# Nanobody swaps against coiled-coil-helix-coiled-coil-helix domain-containing protein 7

The target is coiled-coil-helix-coiled-coil-helix domain-containing protein 7 from Entelegynae.

Target sequence: MTTNFHQISNSEKFDEAKAQFKERVIRLNPCHKERDLSLNCLDEYYYARDKCQPYFDNYNNCRRFWGFVTKQRRKEGIKPHLPEPEDRDKVKAQYLPRYKP

Starting nanobody, numbered sequentially along the chain: EVQLVESGGGLVQPGGSLRLSCAASRFKILLADMYWVRQAPGKGLEWVSEIEPLDGTTKYPDSVKGRFTISRDNAKNTLYLQMNSLRPEDTAVYYCAASDIYLGDDVEDGDFYYRGQGTLVTVSS

Predicted structure:
């Protein structure tokens, strides 16, 4: 930890590392909730693909949408190409009317 | 943390076959968009196959279609690339890669959050 010189307890170090990992996952995967729903369905139905198809479709639609957004922002010179988590609701509203799968 | 480890590369004669493997740890390949990409000497990255999460739809560029087959074994969390009818122009370092969003056929270096160190395939007499 390089943010200050105060000694941090083992419990605080563990909580900070866990929070940093969770924040990285959310930042990198705009569809992490849809992924988790698909994973939960697979766990419930012992990985039976056919029972979980609507969750799979939702996850894949989410991934395709954010792929579209990222490529459009690259073309427009807007950075970051994948918007930060706090901007995603606003950016989604901007691009959803333009998105044609 | 997340690791992708490629294996199976080597020297092969034109017309030969190789099967590449990519063992993944600490994430489920079933839930990721998985790619094989390659880099020939002095060239940029070229995608050579993709398998989509969950549904398992596969895609190939024309340069390898009919010769290369991507597959996965979800129980072993392992991705494969079967390469048949190899040509000298297939010589490259082959990488297993993953993305959390759909990239399509227009991939760039740095589009992948996870990439292995690669395995060299040399196709030569």
């Amino acid at each position: 930890m390089t943010t200050n010189f105060h000694q941090i307890s083992n419990s605080e170090k563990f909580d900070e590392a866990k929070a940093q990992f969770k924040e990285r996952v959310i930042r990198l995967n705009p569809c992490h909730k849809e992924r988790d729903l698909s994973l939960n369905c697979l766990d419930e139905y012992y990985y039976a693909r056919d029972k979980c198809q609507p969750y799979f479709d939702n996850y894949n639609n989410c991934r395709r949408f954010w792929g579209f957004v990222t490529k459009q922002r690259r073309k427009e010179g807007i950075k970051p190409h994948l918007p930060e988590p706090e901007d995603r609701d606003k950016v989604k509203a901007q691009y959803l009317p333009r998105y044609k799968p | 943390e997340v690791q992708l480890v490629e294996s199976g590369g080597g020297l092969v004669q034109p017309g030969g076959s190789l099967r590449l493997s990519c063992a993944a740890s600490r994430f489920k390949i079933l839930l990721a968009d998985m790619y094989w990409v390659r880099q020939a000497p002095g060239k940029g990255l070229e995608w050579v196959s993709e398998i989509e999460p969950l549904d398992g739809t596969t895609k190939y560029p024309d340069s390898v279609k009919g010769r290369f087959t991507i597959s996965r074994d979800n129980a072993k969390n392992t991705l494969y690339l079967q390469m048949n009818s190899l040509r000298p122009e297939d010589t490259a370092v082959y990488y297993c890669a993953a993305s959390d969003i759909y990239l399509g056929d227009d991939v760039e270096d740095g589009d992948f959050y996870y990439r292995g160190q690669g395995t060299l395939v040399t196709v030569s007499s």

All structures and outcomes here are computed rather than measured, so real binding may differ.

## Leu54→Phe

In the binder's CDR2 loop, Leu54 rests against target Phe56 and Tyr59, and its backbone hydrogen-bonds to target Arg49. What happens with phenylalanine here?

Result: The candidate ranks higher and becomes the baseline, the design that the next swap is made on. Phe54 keeps those contacts and also reaches target Arg35, Ser38, Leu39 and Leu42, so the ring probably fills a largely hydrophobic space between helices. Elsewhere, binder Glu52 gains a salt bridge to target Arg63 and binder Tyr114 a hydrogen bond to target Arg24, while binder Leu31 loses its backbone bond to target Tyr59.

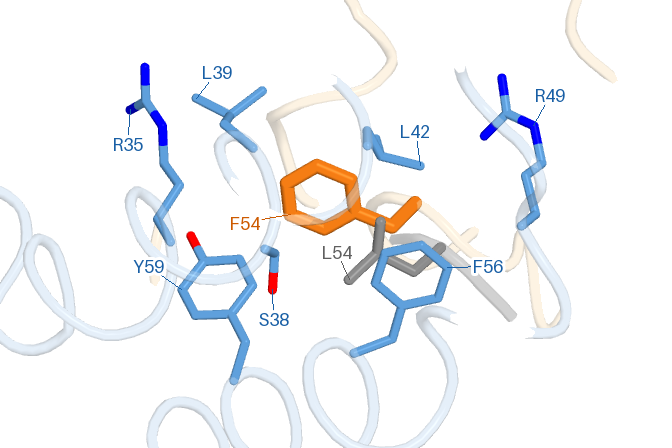
Leu54→Phe, with the old side chain in gray, the new one in orange and target residues, including Leu39, Leu42, Phe56 and Tyr59, in blue. In every panel, a dashed line is a polar contact in that particular model; the text follows the consensus of the predictions, so the two can differ.

## Asp100→Asn

Asp100, in the binder's CDR3, lies against target Asn29. How does its neutral counterpart, asparagine, fare?

Result: It ranks far lower and is dropped. The nanobody can no longer be placed reliably on the target, leaving no contacts to explain why.

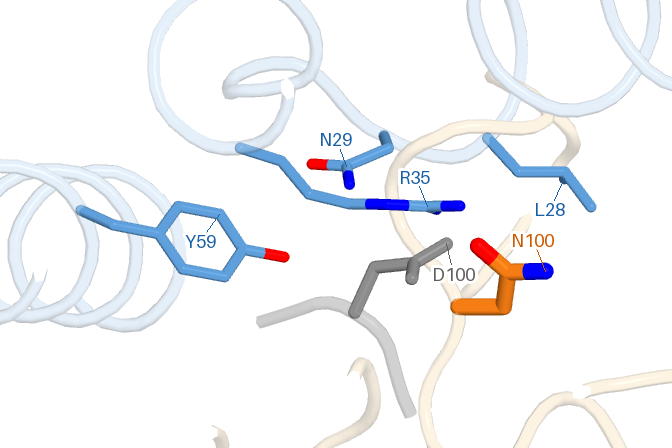
Asp100→Asn, with the candidate overlaid on the earlier pose, near target Leu28, Asn29, Arg35 and Tyr59.

## Asp55→Gly and Tyr102→Asp

Binder Asp55 in CDR2 hydrogen-bonds to target Gln53 and sits near the like-charged target Asp57. Binder Tyr102 in CDR3 touches target Arg64 and shares a backbone hydrogen bond with target Arg63. What if they become glycine and aspartate, respectively?

Result: The modelled interface deteriorates, and neither swap is kept. Asp102 retains the tyrosine's contacts, but Gly55 has no lasting partner, and binder Phe54 loses touch with target Arg35 and Leu39. New backbone hydrogen bonds elsewhere apparently do not compensate. Glycine may loosen CDR2, though either swap could be responsible.

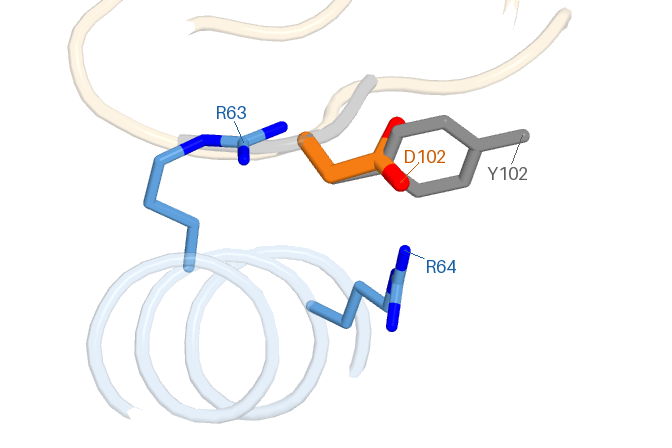
Tyr102→Asp beside target Arg63 and Arg64.

## Asp100→Tyr and Tyr113→Asp

In the binder's CDR3, Asp100 touches target Asn29 and Tyr113 touches target Leu28. What comes of putting tyrosine at 100 and aspartate at 113?

Result: This candidate is predicted to bind better, and both swaps enter the baseline. Tyr100 covers target Leu28 as well as Asn29, while Asp113 only grazes Leu28. Binder Leu31 also regains its backbone bond to target Tyr59. A ring may be better placed at 100, but this pair alone cannot assign the credit.

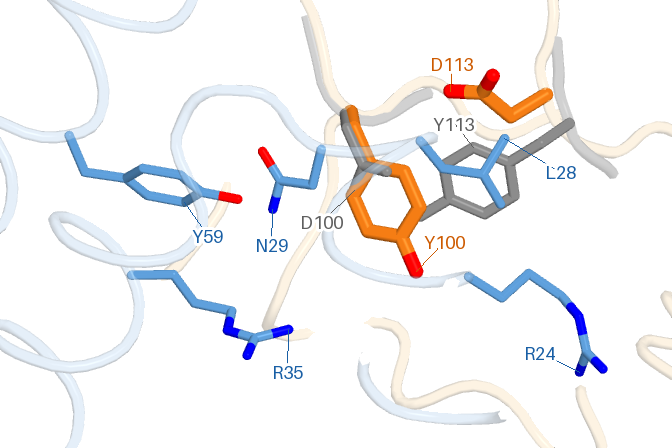
Asp100→Tyr and Tyr113→Asp among target residues including Arg24, Leu28 and Asn29.

## Tyr100→Leu

Binder Tyr100 now lies across target Leu28 and Asn29. How does leucine, hydrophobic but not aromatic, compare?

Result: Leucine ranks lower, so tyrosine stays. Leu100 touches the same residues, and the contacts alone do not explain the difference. A broad, flat ring may cover this surface more closely than a branched chain.

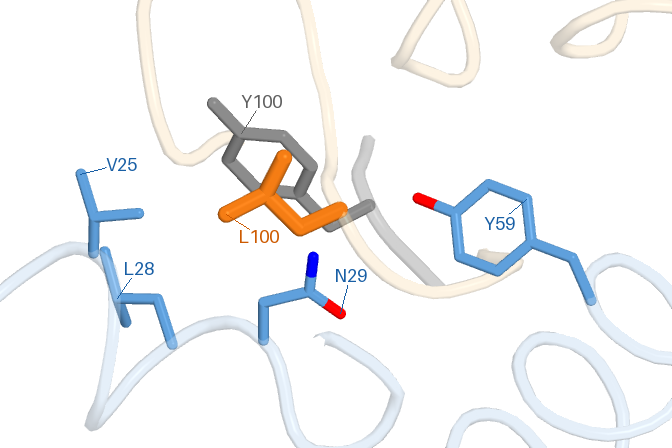
Tyr100→Leu with target Val25, Leu28, Asn29 and Tyr59.

## Glu108→Asp

Glu108 in the binder's CDR3 forms a salt bridge with target Arg74. What does shortening it to aspartate do?

Result: The ranking is about the same, and the baseline keeps Glu108. Asp108 makes no consistent contact with the target, which suggests that this bridge contributes little, as is common for ion pairs exposed to water.

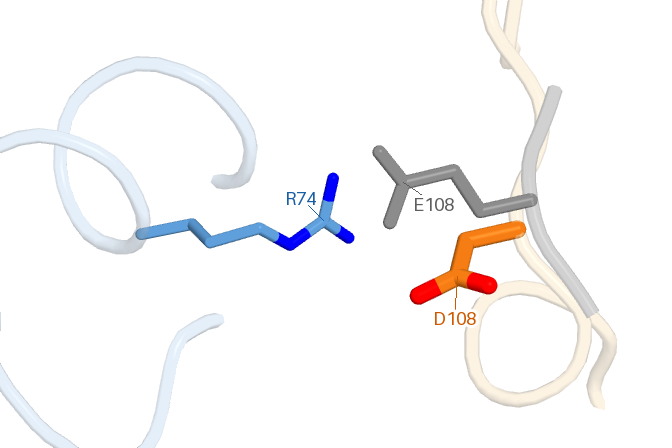
Glu108→Asp near target Arg74.

## Ile101→Phe

Binder Ile101, in CDR3, nestles among target Pro30, Trp66, Gly67 and Thr70. What is the effect of a larger, aromatic phenylalanine?

Result: The modelled interface deteriorates sharply, and Ile101 is retained. Phe101 touches the same residues and adds target Leu82. The ring is probably a poor match for the shape of this hollow, a reminder that more contacts need not mean a better fit.

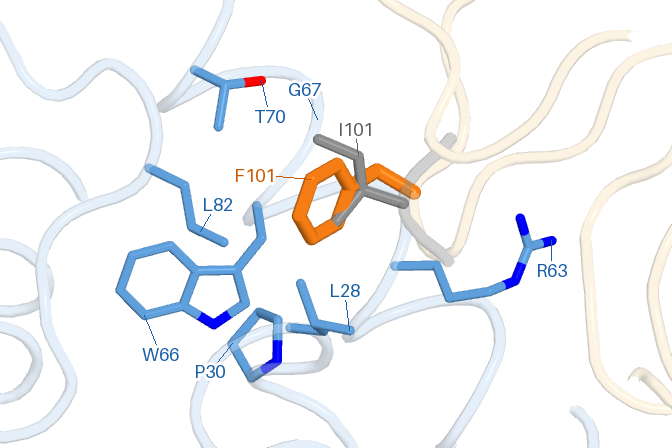
Ile101→Phe amid target Pro30, Trp66, Gly67, Thr70 and Leu82.

## Glu52→Trp

Glu52 in the binder's CDR2 hydrogen-bonds to target Asn60 and pairs with the positive charge of target Arg64. What if bulky, neutral tryptophan takes its place?

Result: Predicted binding is essentially unchanged, and Glu52 stays. Trp52 gives up both polar interactions and leans on Asn60. Either the new packing offsets the loss, or those interactions matter little.

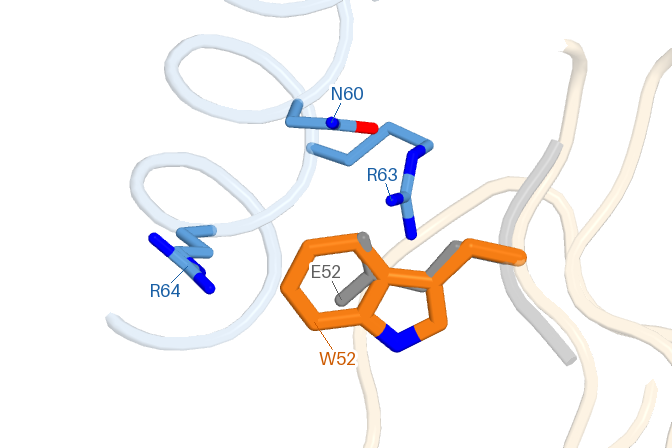
Glu52→Trp alongside target Asn60, Arg63 and Arg64.

## Asp33→Arg and Pro53→Ile

Binder Asp33 in CDR1 forms a salt bridge with target Arg63, while binder Pro53 in CDR2 sits against target Tyr59 and Arg63. How does the design respond to arginine at 33 and isoleucine at 53?

Result: It ranks far lower, with no dependable binding arrangement, and both swaps are discarded. Arg33 could repel target Arg63, and losing the rigid proline could reshape CDR2. Their effects cannot be separated here.

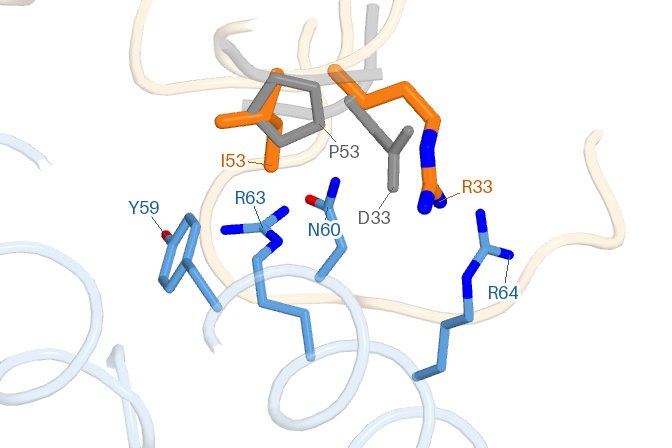
Asp33→Arg and Pro53→Ile with target Tyr59, Asn60, Arg63 and Arg64.

## Tyr100→Asp

Binder Tyr100, which contacts target Leu28 and Asn29, arrived together with binder Asp113. What happens when only position 100 returns to aspartate?

Result: The candidate is predicted to bind far worse, so the baseline stands. Asp100 touches Asn29 but not Leu28, and binder Glu108 loses its bridge to target Arg74. This points to tyrosine as the source of the earlier paired gain, probably through covering the hydrophobic Leu28.

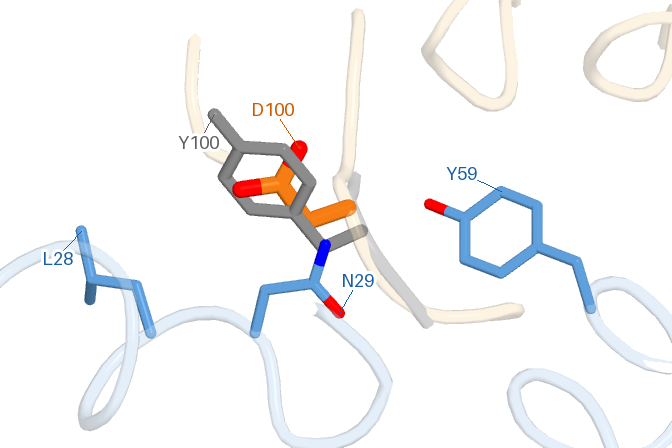
Tyr100→Asp near target Leu28, Asn29 and Tyr59.

## Phe54→Leu

Binder Phe54 contacts target Arg35, Ser38, Leu39, Leu42, Phe56 and Tyr59. How does the original leucine do in the present baseline?

Result: It ranks lower, and Phe54 remains. Leu54 reaches only Phe56 and Tyr59, supporting the idea that the ring helps by spanning to the helix that carries target Leu39 and Leu42.

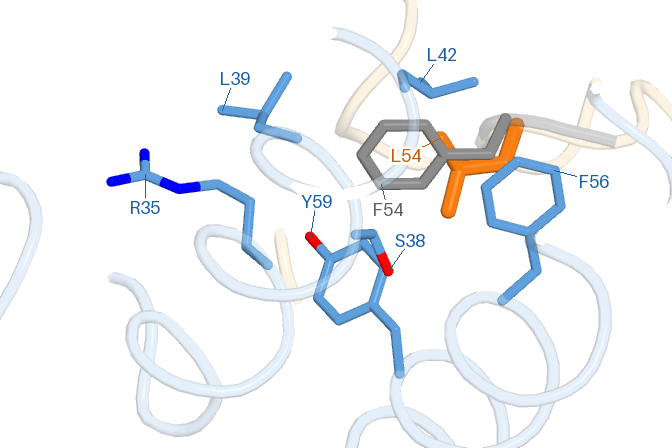
Phe54→Leu among target Arg35, Ser38, Leu39, Leu42, Phe56 and Tyr59.

## Ile101→Trp

Target Pro30, Trp66, Gly67 and Thr70 surround binder Ile101. What does tryptophan, the largest side chain, do there?

Result: The candidate ranks far lower and is set aside. Its position on the target is too uncertain to read contacts from. As with phenylalanine, a rigid ring probably fits badly in the space that isoleucine occupies.

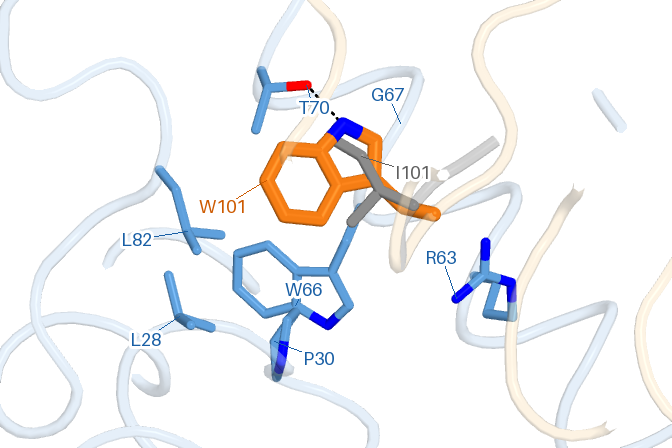
Ile101→Trp with target Pro30, Trp66, Gly67 and Thr70.

## Asp33→Glu

Binder Asp33 pairs with target Arg63. What follows from glutamate, which has the same charge and one more methylene group?

Result: The modelled interface improves, and Glu33 joins the baseline. It makes the same salt bridge, so no new contact accounts for the gain. The longer side chain may meet the arginine at a more comfortable distance or angle.

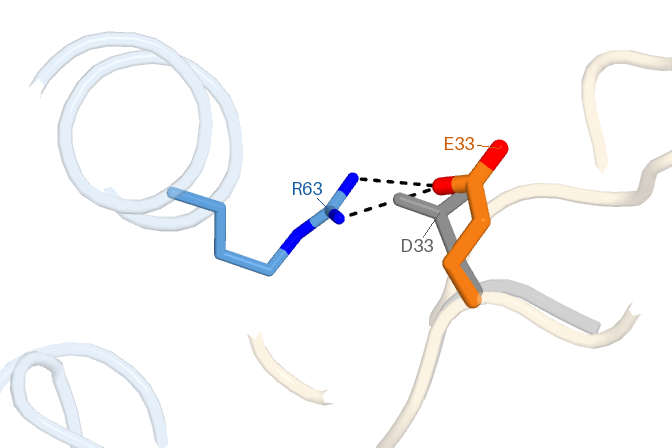
Asp33→Glu beside target Arg63.

## Asp55→Glu

Binder Asp55 hydrogen-bonds to target Gln53, close to the negative charge of target Asp57. What does lengthening it to glutamate change?

Result: The candidate ranks about level with the baseline and is not adopted. Glu55 keeps both the hydrogen bond and the like-charged neighbor. Binder Phe54 gains a backbone bond to target Arg49 and binder Asp113 settles against target Leu28, but binder Lys59 approaches the similarly positive target Arg64. These shifts may cancel out.

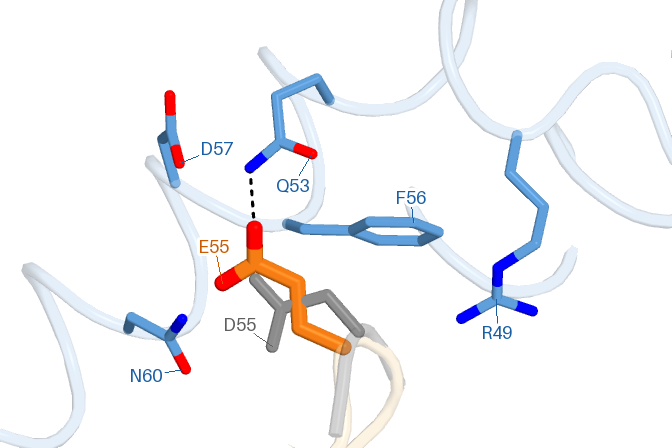
Asp55→Glu near target Arg49, Gln53 and Asp57.

## Ile101→His

In the current baseline, binder Ile101 touches target Pro30, Gly67 and Thr70. How does histidine, with its small polar ring, compare?

Result: Binding is predicted to be far worse, and isoleucine stays. His101 touches target Trp66 and Thr70 but loses Pro30 and Gly67. Since rings of differing size and polarity all fare badly, the site seems to prefer a compact aliphatic shape.

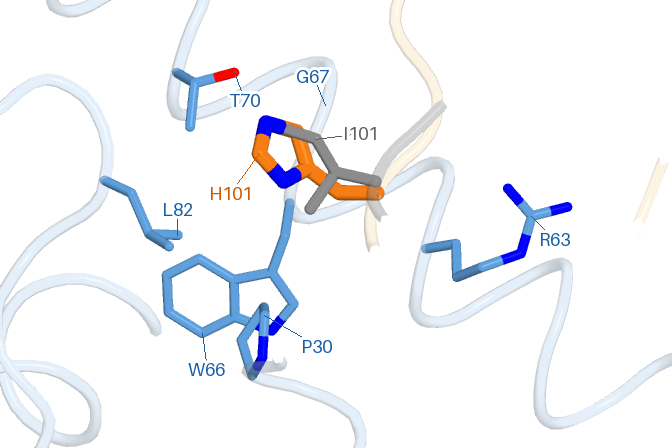
Ile101→His amid target Pro30, Trp66, Gly67 and Thr70.

## Tyr100→Ser

Binder Tyr100 rests on target Leu28 and Asn29. What about serine, which offers a hydroxyl without the ring?

Result: The modelled interface deteriorates, so Tyr100 is kept. Ser100 contacts only Asn29 and is probably too short to cover Leu28.

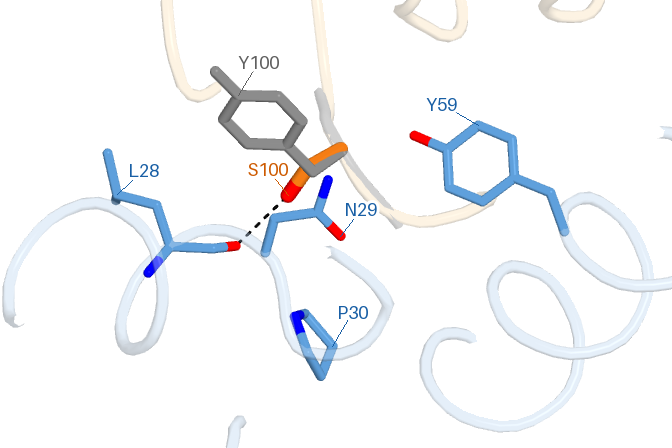
Tyr100→Ser with target Leu28, Asn29, Pro30 and Tyr59.

## Leu31→Ser

Leu31 in the binder's CDR1 leans on target Arg35 and Leu39, and its backbone hydrogen-bonds to target Tyr59. What happens with a small, polar serine?

Result: This candidate ranks higher and becomes the baseline. Ser31 lets go of Leu39, keeps the other contacts and adds a hydrogen bond to Arg35. The backbones of binder Phe54 and Tyr100 gain bonds to target Arg49 and Arg63, respectively, while binder Glu52 loses its bond to target Asn60. A hydroxyl may suit the arginine better, and the smaller residue may let the loops settle.

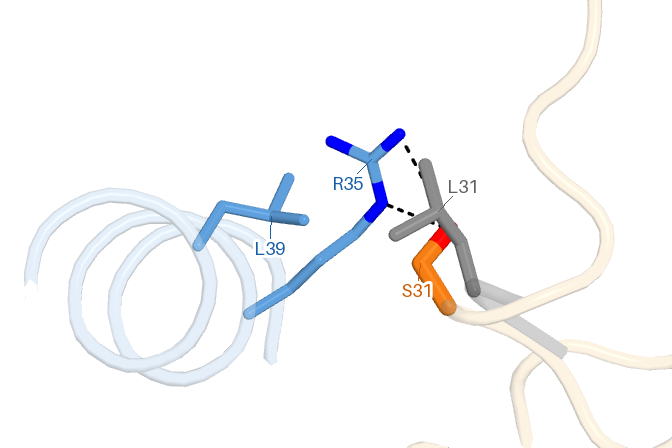
Leu31→Ser beside target Arg35 and Leu39.

## Glu52→Asp and Phe54→Ser

Binder Glu52 pairs with target Arg64. Binder Phe54 touches target Ser38, Leu39, Leu42, Phe56 and Tyr59, with a backbone bond to target Arg49. What if they shrink to aspartate and serine, respectively?

Result: The modelled interface deteriorates greatly, and neither swap is carried forward. Asp52 keeps the salt bridge, whereas Ser54 keeps the backbone bond but trades all the ring's packing for a contact with target Asn60. Binder Pro53 also parts from target Tyr59, and binder Asp55 from target Gln53 and Asp57. Losing the ring is the likelier cause, though the swaps are not tested separately.

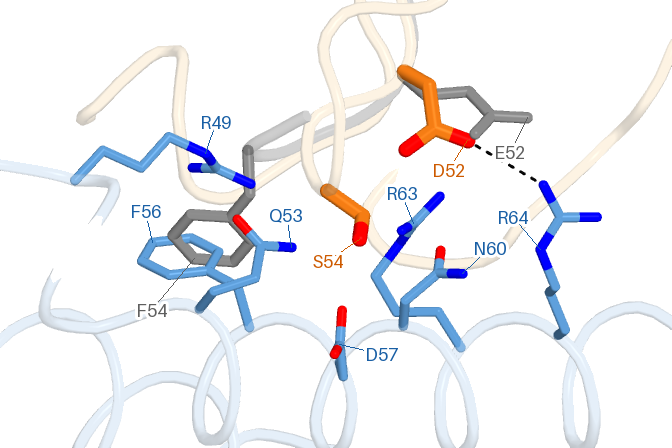
Glu52→Asp and Phe54→Ser, with the old binder overlaid on the new pose, near target Arg49, Phe56, Asn60 and Arg64.

## Tyr100→Asn

Binder Tyr100 covers target Leu28 and Asn29, and its backbone now bonds to target Arg63. How does asparagine fare in this setting?

Result: It is predicted to bind worse, leaving the baseline unchanged. Asn100 touches Asn29 and hydrogen-bonds to the backbone of Leu28, but loses the bond to Arg63. The new polar contact apparently cannot replace the ring's broad coverage.

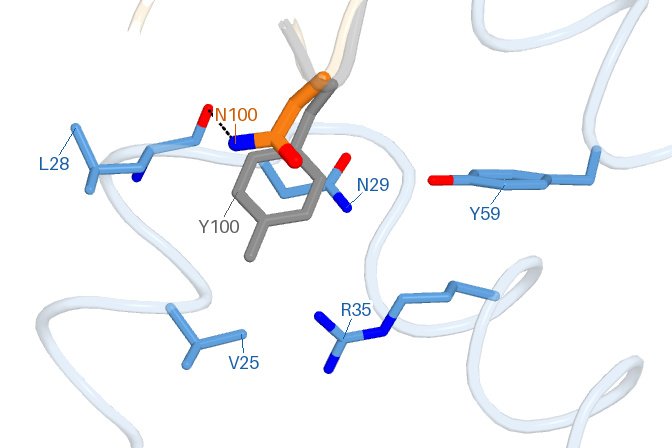
Tyr100→Asn among target residues including Val25, Leu28 and Asn29.

## The final design

The best design overall carries Leu31→Ser, Asp33→Glu, Leu54→Phe, Asp100→Tyr and Tyr113→Asp. It ranks far higher than the start, and its interface is predicted with confidence.

Final sequence: EVQLVESGGGLVQPGGSLRLSCAASRFKILSAEMYWVRQAPGKGLEWVSEIEPFDGTTKYPDSVKGRFTISRDNAKNTLYLQMNSLRPEDTAVYYCAASYIYLGDDVEDGDFDYRGQGTLVTVSS

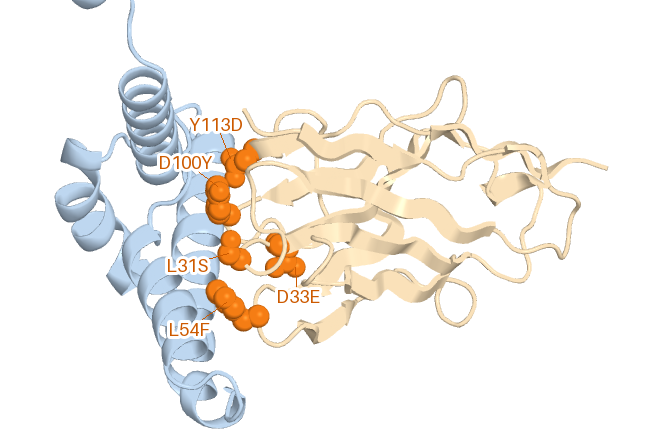
The whole final complex, with the target in pale blue, the binder in pale orange and side chains that differ from the start as orange spheres.

## What does this target want from a binder?

The predictions favor well-fitted packing at binder positions 54, 100 and 101. Phenylalanine at 54 spans target Leu39, Leu42, Phe56 and Tyr59. Tyrosine at 100 covers target Leu28 and Asn29, and outranks leucine, serine, asparagine and aspartate. At 101, the preference is for compact isoleucine against target Pro30, Gly67 and Thr70.

Around these anchors, they favor glutamate at 33 to pair with target Arg63, and serine at 31 to hydrogen-bond with target Arg35. Backbone hydrogen bonds to target Arg49, Tyr59, Arg63 and Lys71 also run through the modelled interface. Binder positions 52, 55 and 108 look more forgiving, although each is tested alone with just one replacement.

The predictions argue against rings at 101 and against smaller, non-aromatic residues at 54 or 100. They also disfavor arginine at 33 combined with isoleucine at 53, and glycine at 55 combined with aspartate at 102.